Engineer: The site on the competence protein TfoX, from Bacillota, is a largely helical surface where small alanines lie among aromatic rings and charged side chains. How does a nanobody cover the greasy parts without burying a charge that has no partner?

The target, possibly one domain of the protein, is: MGTPKNVAEELIAGVADVRIRAMMGEWLVYFREKMVGTIEDGHLYVTIVPAAEELLPNAVRQSPHAGAKPRLRVENVSDKAFLYALFAAMWEELPANRRKTLR

The starting nanobody is: QVQLQESGGGLVQAGGSLRLSCAASGRTSSILITGWFRQAPGKEREFVAAITSSGSYTNYADSVKGRFTISRDNAKNTVYLQMNSLKPEDTAVYYCAAIALGERPGRWQYWGQGTQVTVSS

In silico complex, binder last:
């Protein structure tokens, strides 16, 4: 259960403008201050938006844990340029970070 | 900025082939993904194919899988779409588009002006 920090860091290593934040043994993934997905049980899951469906047309739709909304599981995380492009394409279709809107 | 220019469109009979080219200029090293879209009269623009700058990832719409091949020539900053076994339903204006590294992330920020492909029966 969970994702060790070094596993999460290796997954996003080499992907610009990404940061991760711990959440109960798993990780939230932010690209340019918008949440694009999570790393759970060593797997990257991204929010289902049109850009993601275009770039991941065969991705498994899966809830990362019980009670979570379904997301797209990204199987090939070794292509870091692709991950950047995926997050960049998704960005305009994602809601703004709620922390910034509470100010 | 990045500029994209398509070429290679034209009239072809059903069952024939065409190769489209998308030449990039400007800050071409910032390009992460180049793709092809098409728009038939009265229809919405639709995704056709995409390739990463490394070439390690390609993707195709189901309607063109097995018939179209996307490739790249990094020395020429050019992406190609080889279209085989063309059908009248492939008739459209074909657009090249790119996702690039930059301050304003977003879906397909750069677009060419389009090239007409007409497939006659």
């Amino acid at each position: 259960m969970g994702t060790p920090k070094n596993v999460a860091e290796e997954l996003i290593a080499g992907v610009a403008d990404v940061r991760i934040r711990a959440m109960m043994g798993e990780w939230l993934v932010y690209f340019r201050e918008k949440m694009v997905g999570t790393i759970e049980d060593g797997h990257l899951y991204v929010t289902i938006v049109p850009a993601a469906e275009e770039l991941l047309p065969n991705a498994v739709r899966q809830s990362p844990h019980a009670g979570a909304k379904p997301r797209l599981r990204v199987e090939n995380v070794s292509d870091k340029a692709f991950l950047y492009a995926l997050f960049a394409a998704m960005w305009e279709e994602l809601p703004a970070n709620r922390r910034k809107t509470l100010r | 900025q990045v500029q994209l220019q398509e070429s290679g469109g034209g009239l072809v009979q059903a069952g024939g082939s065409l190769r489209l080219s998308c030449a990039a200029s400007g800050r071409t090293s910032s390009i992460l993904i180049t793709g092809w879209f098409r728009q038939a009269p009265g229809k919405e623009r639709e995704f056709v194919a995409a390739i990463t700058s490394s070439g390690s990832y390609t993707n195709y719409a189901d309607s063109v899988k097995g018939r179209f091949t996307i490739s790249r020539d990094n020395a020429k900053n050019t992406v190609y779409l080889q279209m085989n076994s063309l059908k009248p339903e492939d008739t459209a204006v074909y657009y090249c588009a790119a996702i690039a590294l930059g301050e304003r992330p977003g879906r397909w920020q750069y677009w060419g002006q389009g090239t007409q492909v007409t497939v006659s029966s």

Analyst: That takes a match in both shape and polarity, and the starting design has no reliable pose to build on. All structures and binding effects here come from computation, not measurement. Numbering runs sequentially along each chain, without an antibody scheme. Each round mutates the incumbent, the best design so far.

Engineer: Were the binder to carry E103N, in CDR3, how would it fare?

Analyst: It is predicted to bind worse, so the starting design stays. The mutation trades a negative charge for a shorter, neutral amide, but neither version docks convincingly, so no contact explains the result.

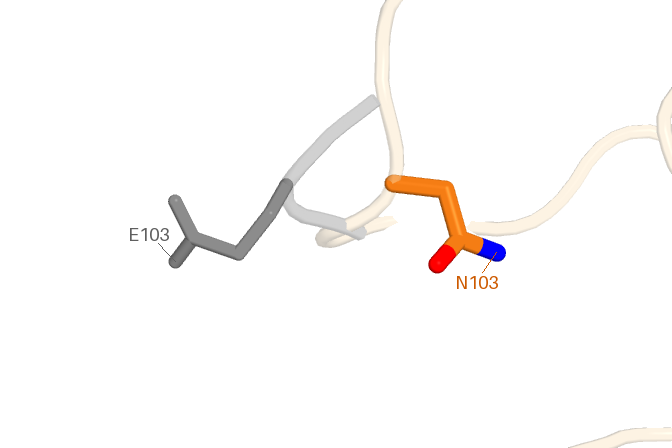
E103N, with the old binder laid onto the new pose and no target residue near enough to draw; close-ups show old side chains in gray, new ones in orange and target residues in blue. Throughout, dashed lines are the polar contacts of just the one model drawn; the description keeps to bonds found in a majority of the models.

Engineer: Do I33L in CDR1 and L101Y in CDR3 make it stick better?

Analyst: Yes, predicted binding improves, and this becomes the incumbent. A credible pose appears, with Leu33 against the target's Leu55 and Ala85, and Tyr101 against its Ala16 and Tyr84. Both plausibly cover nonpolar surface, though neither can take the credit alone.

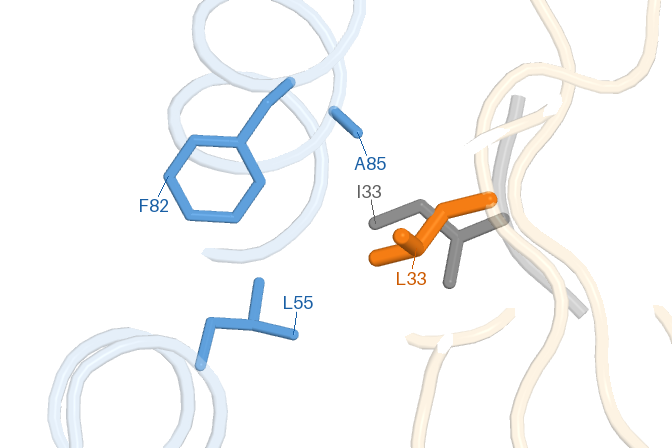
I33L beside the target's Leu55, Phe82 and Ala85.

Engineer: Would T52S, in CDR2, leave it binding any differently?

Analyst: Yes, far more strongly by prediction, and Ser52 is carried forward. Thr52 hydrogen-bonds to the target's Asp79 and rests against both Asp79 and Phe82; serine keeps just the hydrogen bond. Meanwhile, the binder's Gly102 gains a backbone hydrogen bond to the target's Arg32, and Pro105 meets the target's Ala88. I infer that shedding a methyl group lets the whole binder seat better.

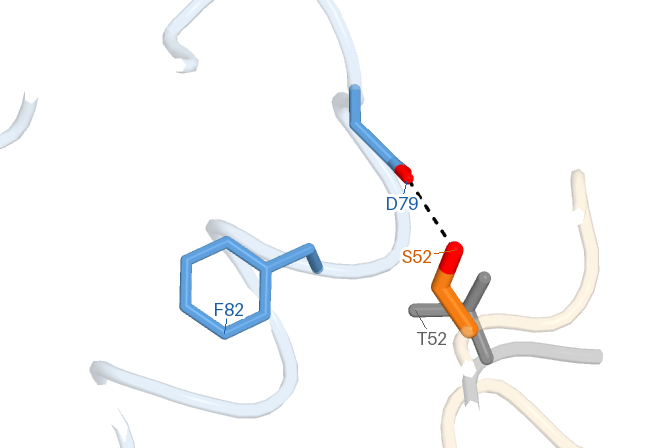
T52S with the target's Asp79 and Phe82.

Engineer: If I introduce T58I, does binding go down?

Analyst: No, it is expected to hold steady, and the incumbent stays. Neither threonine nor isoleucine at this CDR2 position keeps in touch with the target, so the added hydrophobic surface has nothing to cover.

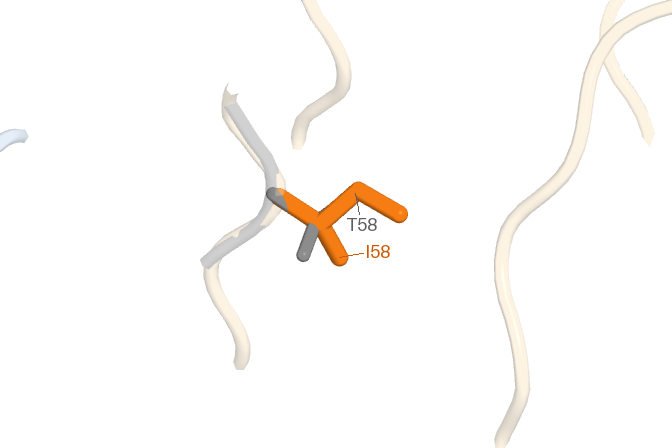
T58I, with no target residue close enough to draw.

Engineer: Does S52W damage the interface?

Analyst: Yes, predicted binding suffers badly, so Ser52 stays. The hydroxyl that bonds to the target's Asp79 is gone, and no dependable pose remains. Since even threonine does worse than serine here, there is probably no room for an indole ring.

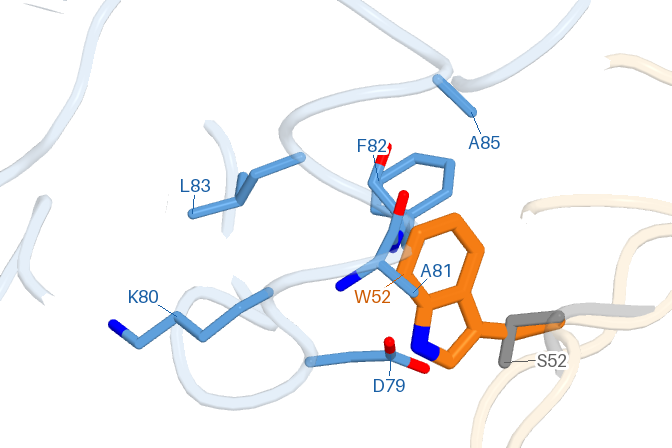
S52W laid onto the earlier design's pose, among the target's Asp79, Lys80, Ala81, Phe82, Leu83 and Ala85.

Engineer: How would a binder carrying L33R and G106W fare?

Analyst: Far worse in the prediction, with no settled pose, so both are dropped. In the incumbent, Leu33 lies on the target's Leu55 and Ala85, and Gly106 in CDR3 bonds backbone to backbone with the target's Ala88. Arginine could bury a charge, and tryptophan could obstruct that close approach; either might be enough.

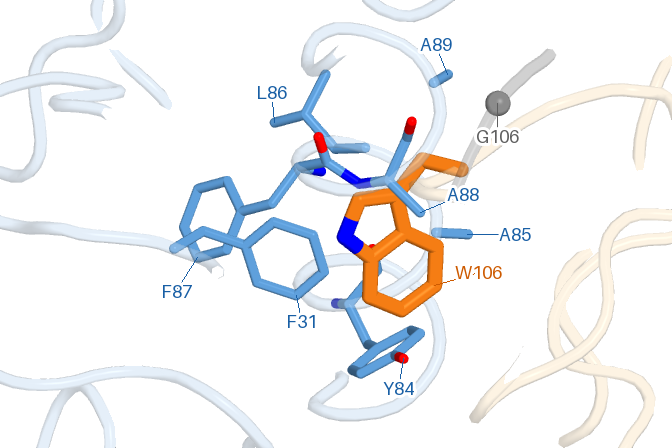
G106W laid onto the earlier design's pose, near the target's Phe31 and its stretch from Tyr84 to Ala89.

Engineer: Do N59M in CDR2 and P105Q in CDR3 improve the grip?

Analyst: No, modelled binding is far worse, the pose becomes uncertain, and the incumbent stands. Asn59 hydrogen-bonds to the backbone of the target's Glu54 and touches its Pro57, while Pro105 nestles against the target's Arg32, Ala88 and Trp91. Methionine lacks the amide, and glutamine lacks the rigid nonpolar ring. Their shares of the loss cannot be separated.

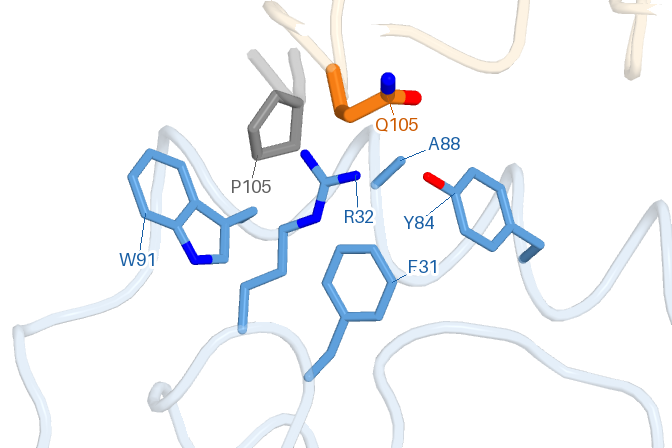
P105Q with the target's Phe31, Arg32, Tyr84, Ala88 and Trp91.

Engineer: Would Y101D change the binding?

Analyst: Yes, it is predicted to be weaker, so Tyr101 stays. Both side chains touch the target's Tyr84. A short carboxylate may cover that ring less well than tyrosine does in this design, but the contacts alone do not settle it.

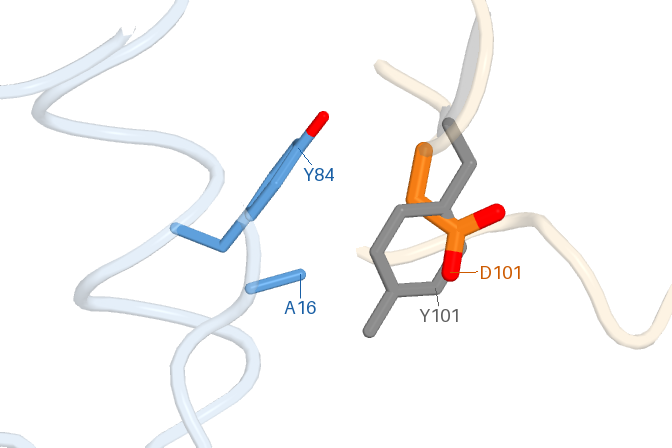
Y101D near the target's Ala16 and Tyr84.

Engineer: If I introduce N59L and R107M, does binding drop?

Analyst: Yes, it drops in the prediction, and neither is kept. Leu59 still touches the target's Pro57 but loses the hydrogen bond to the Glu54 backbone. In CDR3, Arg107 lies on the target's Ala51 and Ala89 and forms salt bridges with its Glu54 and Glu93; methionine only packs, against Leu55 and Ala89. The binder's Leu33 also slips off Leu55. Nonpolar contact seems a poor substitute for these polar links.

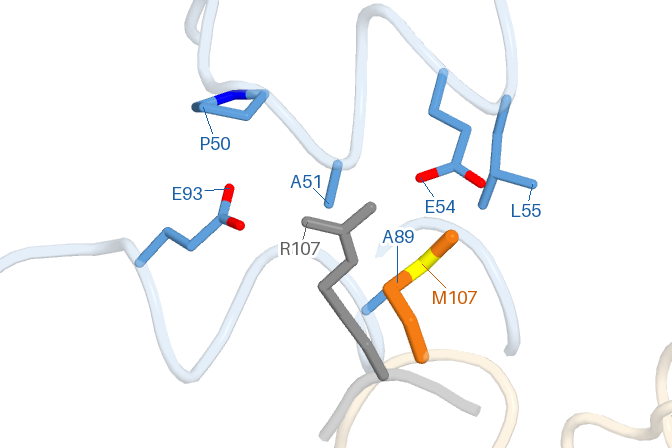
R107M among the target's Pro50, Ala51, Glu54, Leu55, Ala89 and Glu93.

Engineer: Do L32T in CDR1 and R107K harm the interface?

Analyst: No, they likely benefit binding, and make the new incumbent. Leu32 touches the target's Ala81, Tyr84 and Ala85, whereas threonine reaches only Ala81. Lys107 keeps the target's Ala51, Ala89 and the Glu93 salt bridge, and also leans on Glu93, but it and the binder's Trp108 let go of the target's Glu54. The binder's Pro105 gains the target's Phe31. With so much lost, the contacts do not readily explain the improvement.

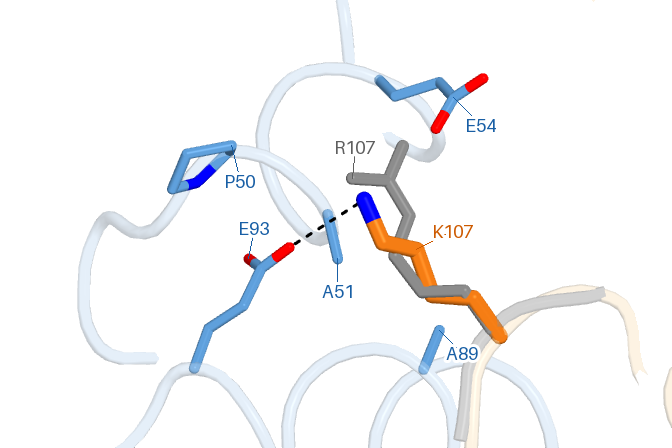
R107K among the target's Pro50, Ala51, Glu54, Ala89 and Glu93.

Engineer: Were it to carry T32K and Y101K, how would it compare?

Analyst: Likely better, and both lysines enter the incumbent. Lys32 keeps the target's Ala81 and also reaches Tyr84, while Lys101 touches the target's Ala16 and Tyr84 as tyrosine does. Neither forms a salt bridge. Their hydrocarbon stems may supply the packing while the charged tips stay in water.

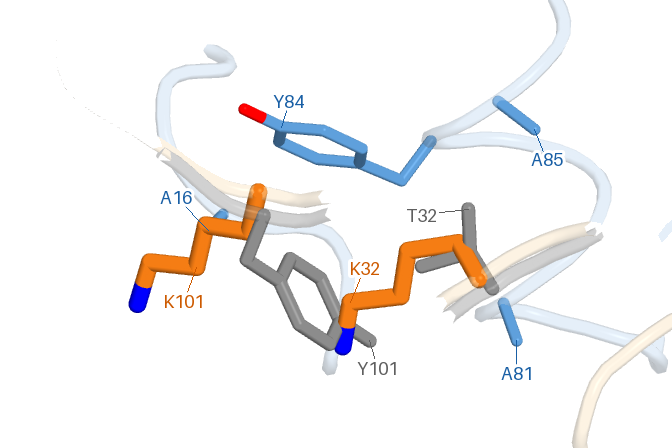
Y101K and T32K with the target's Ala16, Ala81, Tyr84 and Ala85.

Engineer: Does K101D make it stick better?

Analyst: No, predicted binding stays roughly where it is, and Lys101 remains. Aspartate keeps the target's Tyr84 but loses Ala16, while the binder's Tyr57 picks up packing on the target's Leu55. So a positive charge at 101 seems unnecessary. Aspartate is a setback against the earlier tyrosine design, which suggests that its cost depends on the surrounding residues.

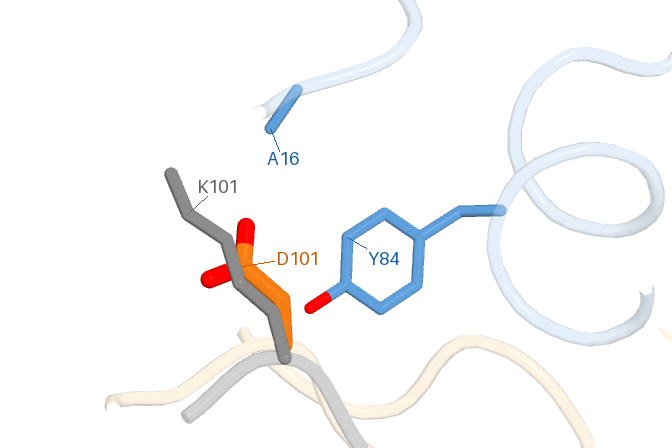
K101D near the target's Ala16 and Tyr84.

Engineer: Would G102S with K107R bind any differently?

Analyst: No, essentially no differently in the model, so the incumbent holds. Ser102 preserves the backbone hydrogen bond to the target's Arg32. In this incumbent Lys107 bridges to the target's Glu54 as well as Glu93, and arginine does the same, over the same alanines. The binder's Trp108 regains its hydrogen bond to Glu54, without a net benefit. Either basic residue appears to serve.

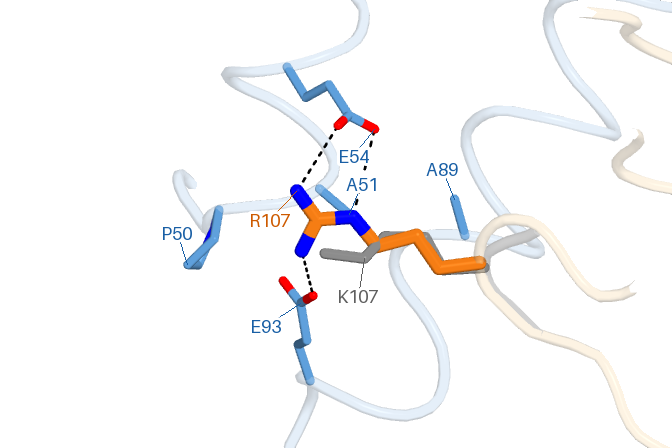
K107R among the target's Pro50, Ala51, Glu54, Ala89 and Glu93.

Engineer: If I introduce N59V and G102A, does binding fall?

Analyst: Yes, the predicted fall is large, and both are discarded. The binder adopts a different pose. Position 59 leaves the target's Glu54 and Pro57 for Leu55 and Ala85, and the backbone at 102 bonds to the target's Asn58 instead of Arg32. Given that serine is tolerated at 102, I suspect the lost asparagine, though this pair cannot prove it.

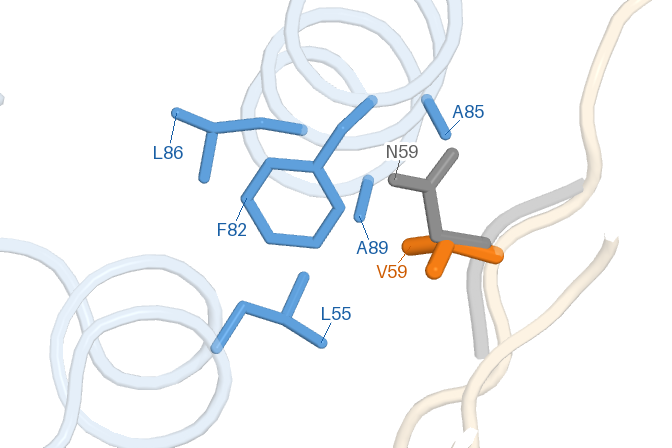
N59V, with the old binder laid onto the new pose, near the target's Leu55, Phe82, Ala85, Leu86 and Ala89.

Engineer: Is the interface damaged by L33P and N59R?

Analyst: Yes, binding likely suffers severely, no trustworthy pose emerges, and the incumbent stays. Proline could bend CDR1 and give up leucine's cover of the target's Leu55 and Ala85. Arginine may be too long to copy asparagine's bond to the target's Glu54 backbone. Either could be responsible.

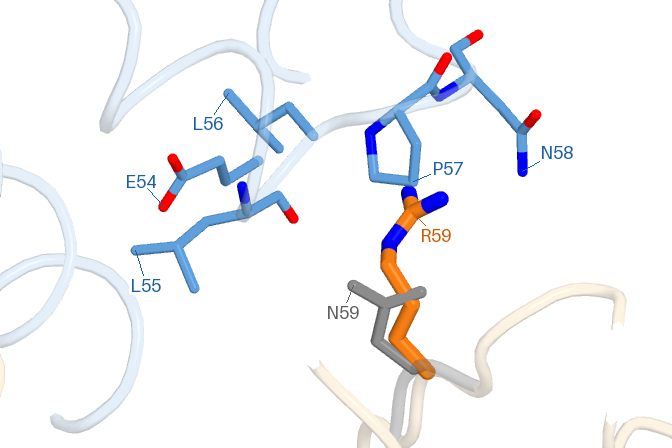
N59R laid onto the earlier design's pose, beside the target's Glu54, Leu55, Leu56, Pro57 and Asn58.

Engineer: How would it fare with E103L and R104Q in CDR3?

Analyst: Likely on par with the incumbent, which stays. Position 103 bonds to the target's Arg32 through its backbone, which leucine also offers, and 104 only grazes Arg32 in either form. The binder's Ser52 gains contact with the target's Phe82, and its Ser56 a hydrogen bond to the target's Asn76, to no clear advantage.

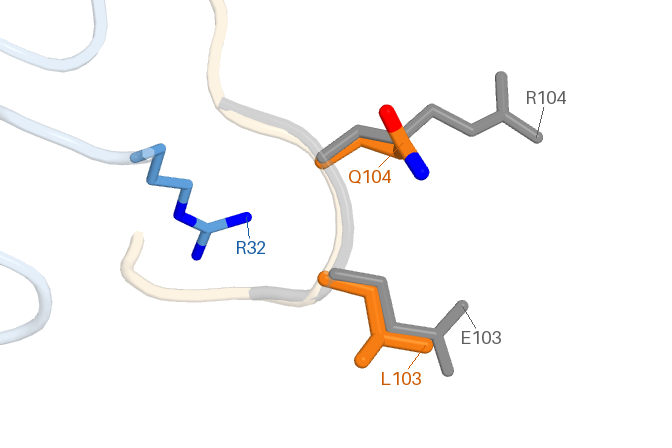
E103L and R104Q beside the target's Arg32.

Engineer: Do S54T in CDR2 and R104G strengthen binding?

Analyst: No, they are predicted to weaken it, and are not kept. The binder's Thr54 retains serine's hydrogen bond to the target's Asp79 and adds packing there. But CDR3 rearranges: the Gly104 backbone bonds to the target's Arg32, Gly102 switches from Arg32 to the target's Tyr84, and Pro105 loses the target's Phe31 and Arg32. Glycine may loosen the loop, though the extra methyl at 54 could also contribute.

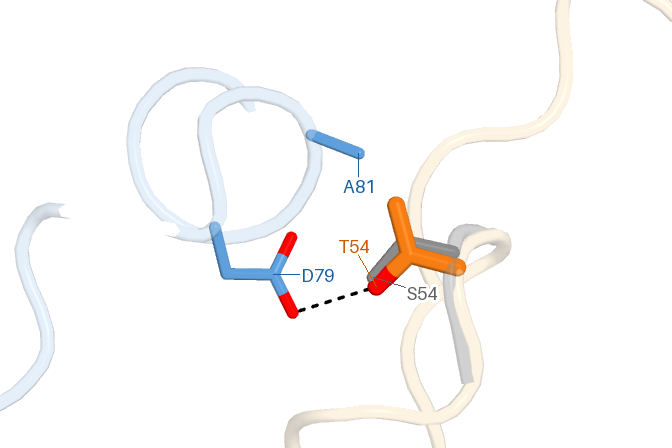
S54T with the target's Asp79 and Ala81.

Engineer: Would N59D alone make a difference?

Analyst: Yes, computed binding is far weaker, with no reliable pose, so Asn59 stays. Aspartate has nearly the same shape, but cannot donate a hydrogen bond to the backbone of the target's Glu54, and it brings negative charge near that acidic residue. This isolates position 59 and suggests that the amide matters.

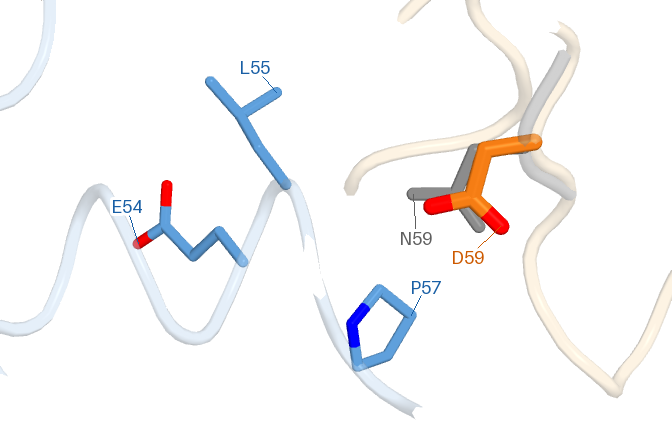
N59D laid onto the earlier design's pose, near the target's Glu54, Leu55 and Pro57.

Engineer: If I introduce K32W and G102E, does binding go down?

Analyst: Yes, it is expected to drop, so the incumbent is unchanged. Trp32 touches the target's Ala81 and Tyr84 just as lysine does, and Glu102 keeps the backbone bond to the target's Arg32. The binder's Lys101 loses the target's Ala16, but K101D does that without harm. Added bulk may be at fault; the contacts leave it unclear.

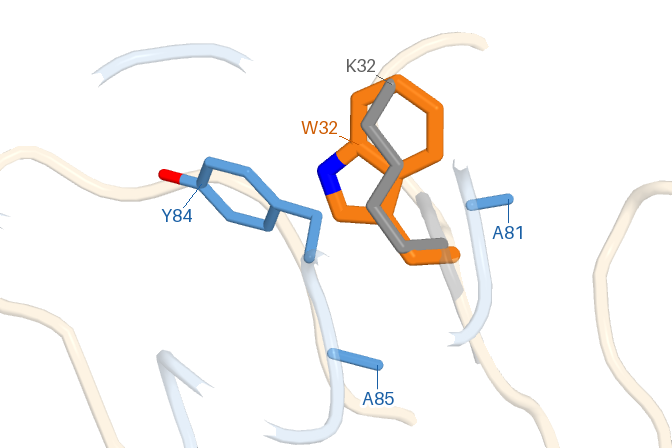
K32W with the target's Ala81, Tyr84 and Ala85.

Engineer: Which design comes out best overall?

Analyst: The one carrying L32K, I33L, T52S, L101K and R107K. It is predicted to bind far better than the start, with a confidently modelled interface.

Its sequence is: QVQLQESGGGLVQAGGSLRLSCAASGRTSSIKLTGWFRQAPGKEREFVAAISSSGSYTNYADSVKGRFTISRDNAKNTVYLQMNSLKPEDTAVYYCAAIAKGERPGKWQYWGQGTQVTVSS

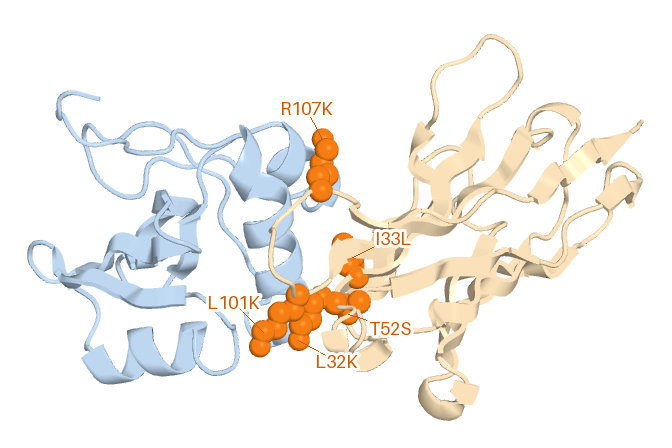
The final complex, with the target in pale blue, the binder in pale orange and side chains that differ from the start as orange spheres.

Engineer: So what does this target want from a binder?

Analyst: In CDR2, the predictions favor small hydroxyls around the target's Asp79, supplied by Ser52, Ser54 and Ser56, with serine clearly preferred at 52. The binder's Tyr57 bonds to Asp79 and the Leu55 backbone while covering the target's Phe82. Asn59 offers its amide to the target's Glu54 backbone, and every variant replacing it is predicted to be weaker.

Over the target's nonpolar surface, they favor Leu33 and Ile99 on Ala85, and Pro105 against Phe31, Arg32, Ala88 and Trp91. Lysines suit binder positions 32 and 101, beside the target's Tyr84, although 101 has some latitude. The rest of CDR3 needs its backbone at 102 and 103 near the target's Arg32, Gly106 close to Ala88, and lysine or arginine at 107 for Glu54 and Glu93.

They argue most directly against bulk at 52 and an acid at 59. On the weaker evidence of paired mutations, they also disfavor arginine or proline at 33, tryptophan at 32 or 106, glutamate at 102, glycine at 104, and losing the proline at 105 or the charge at 107.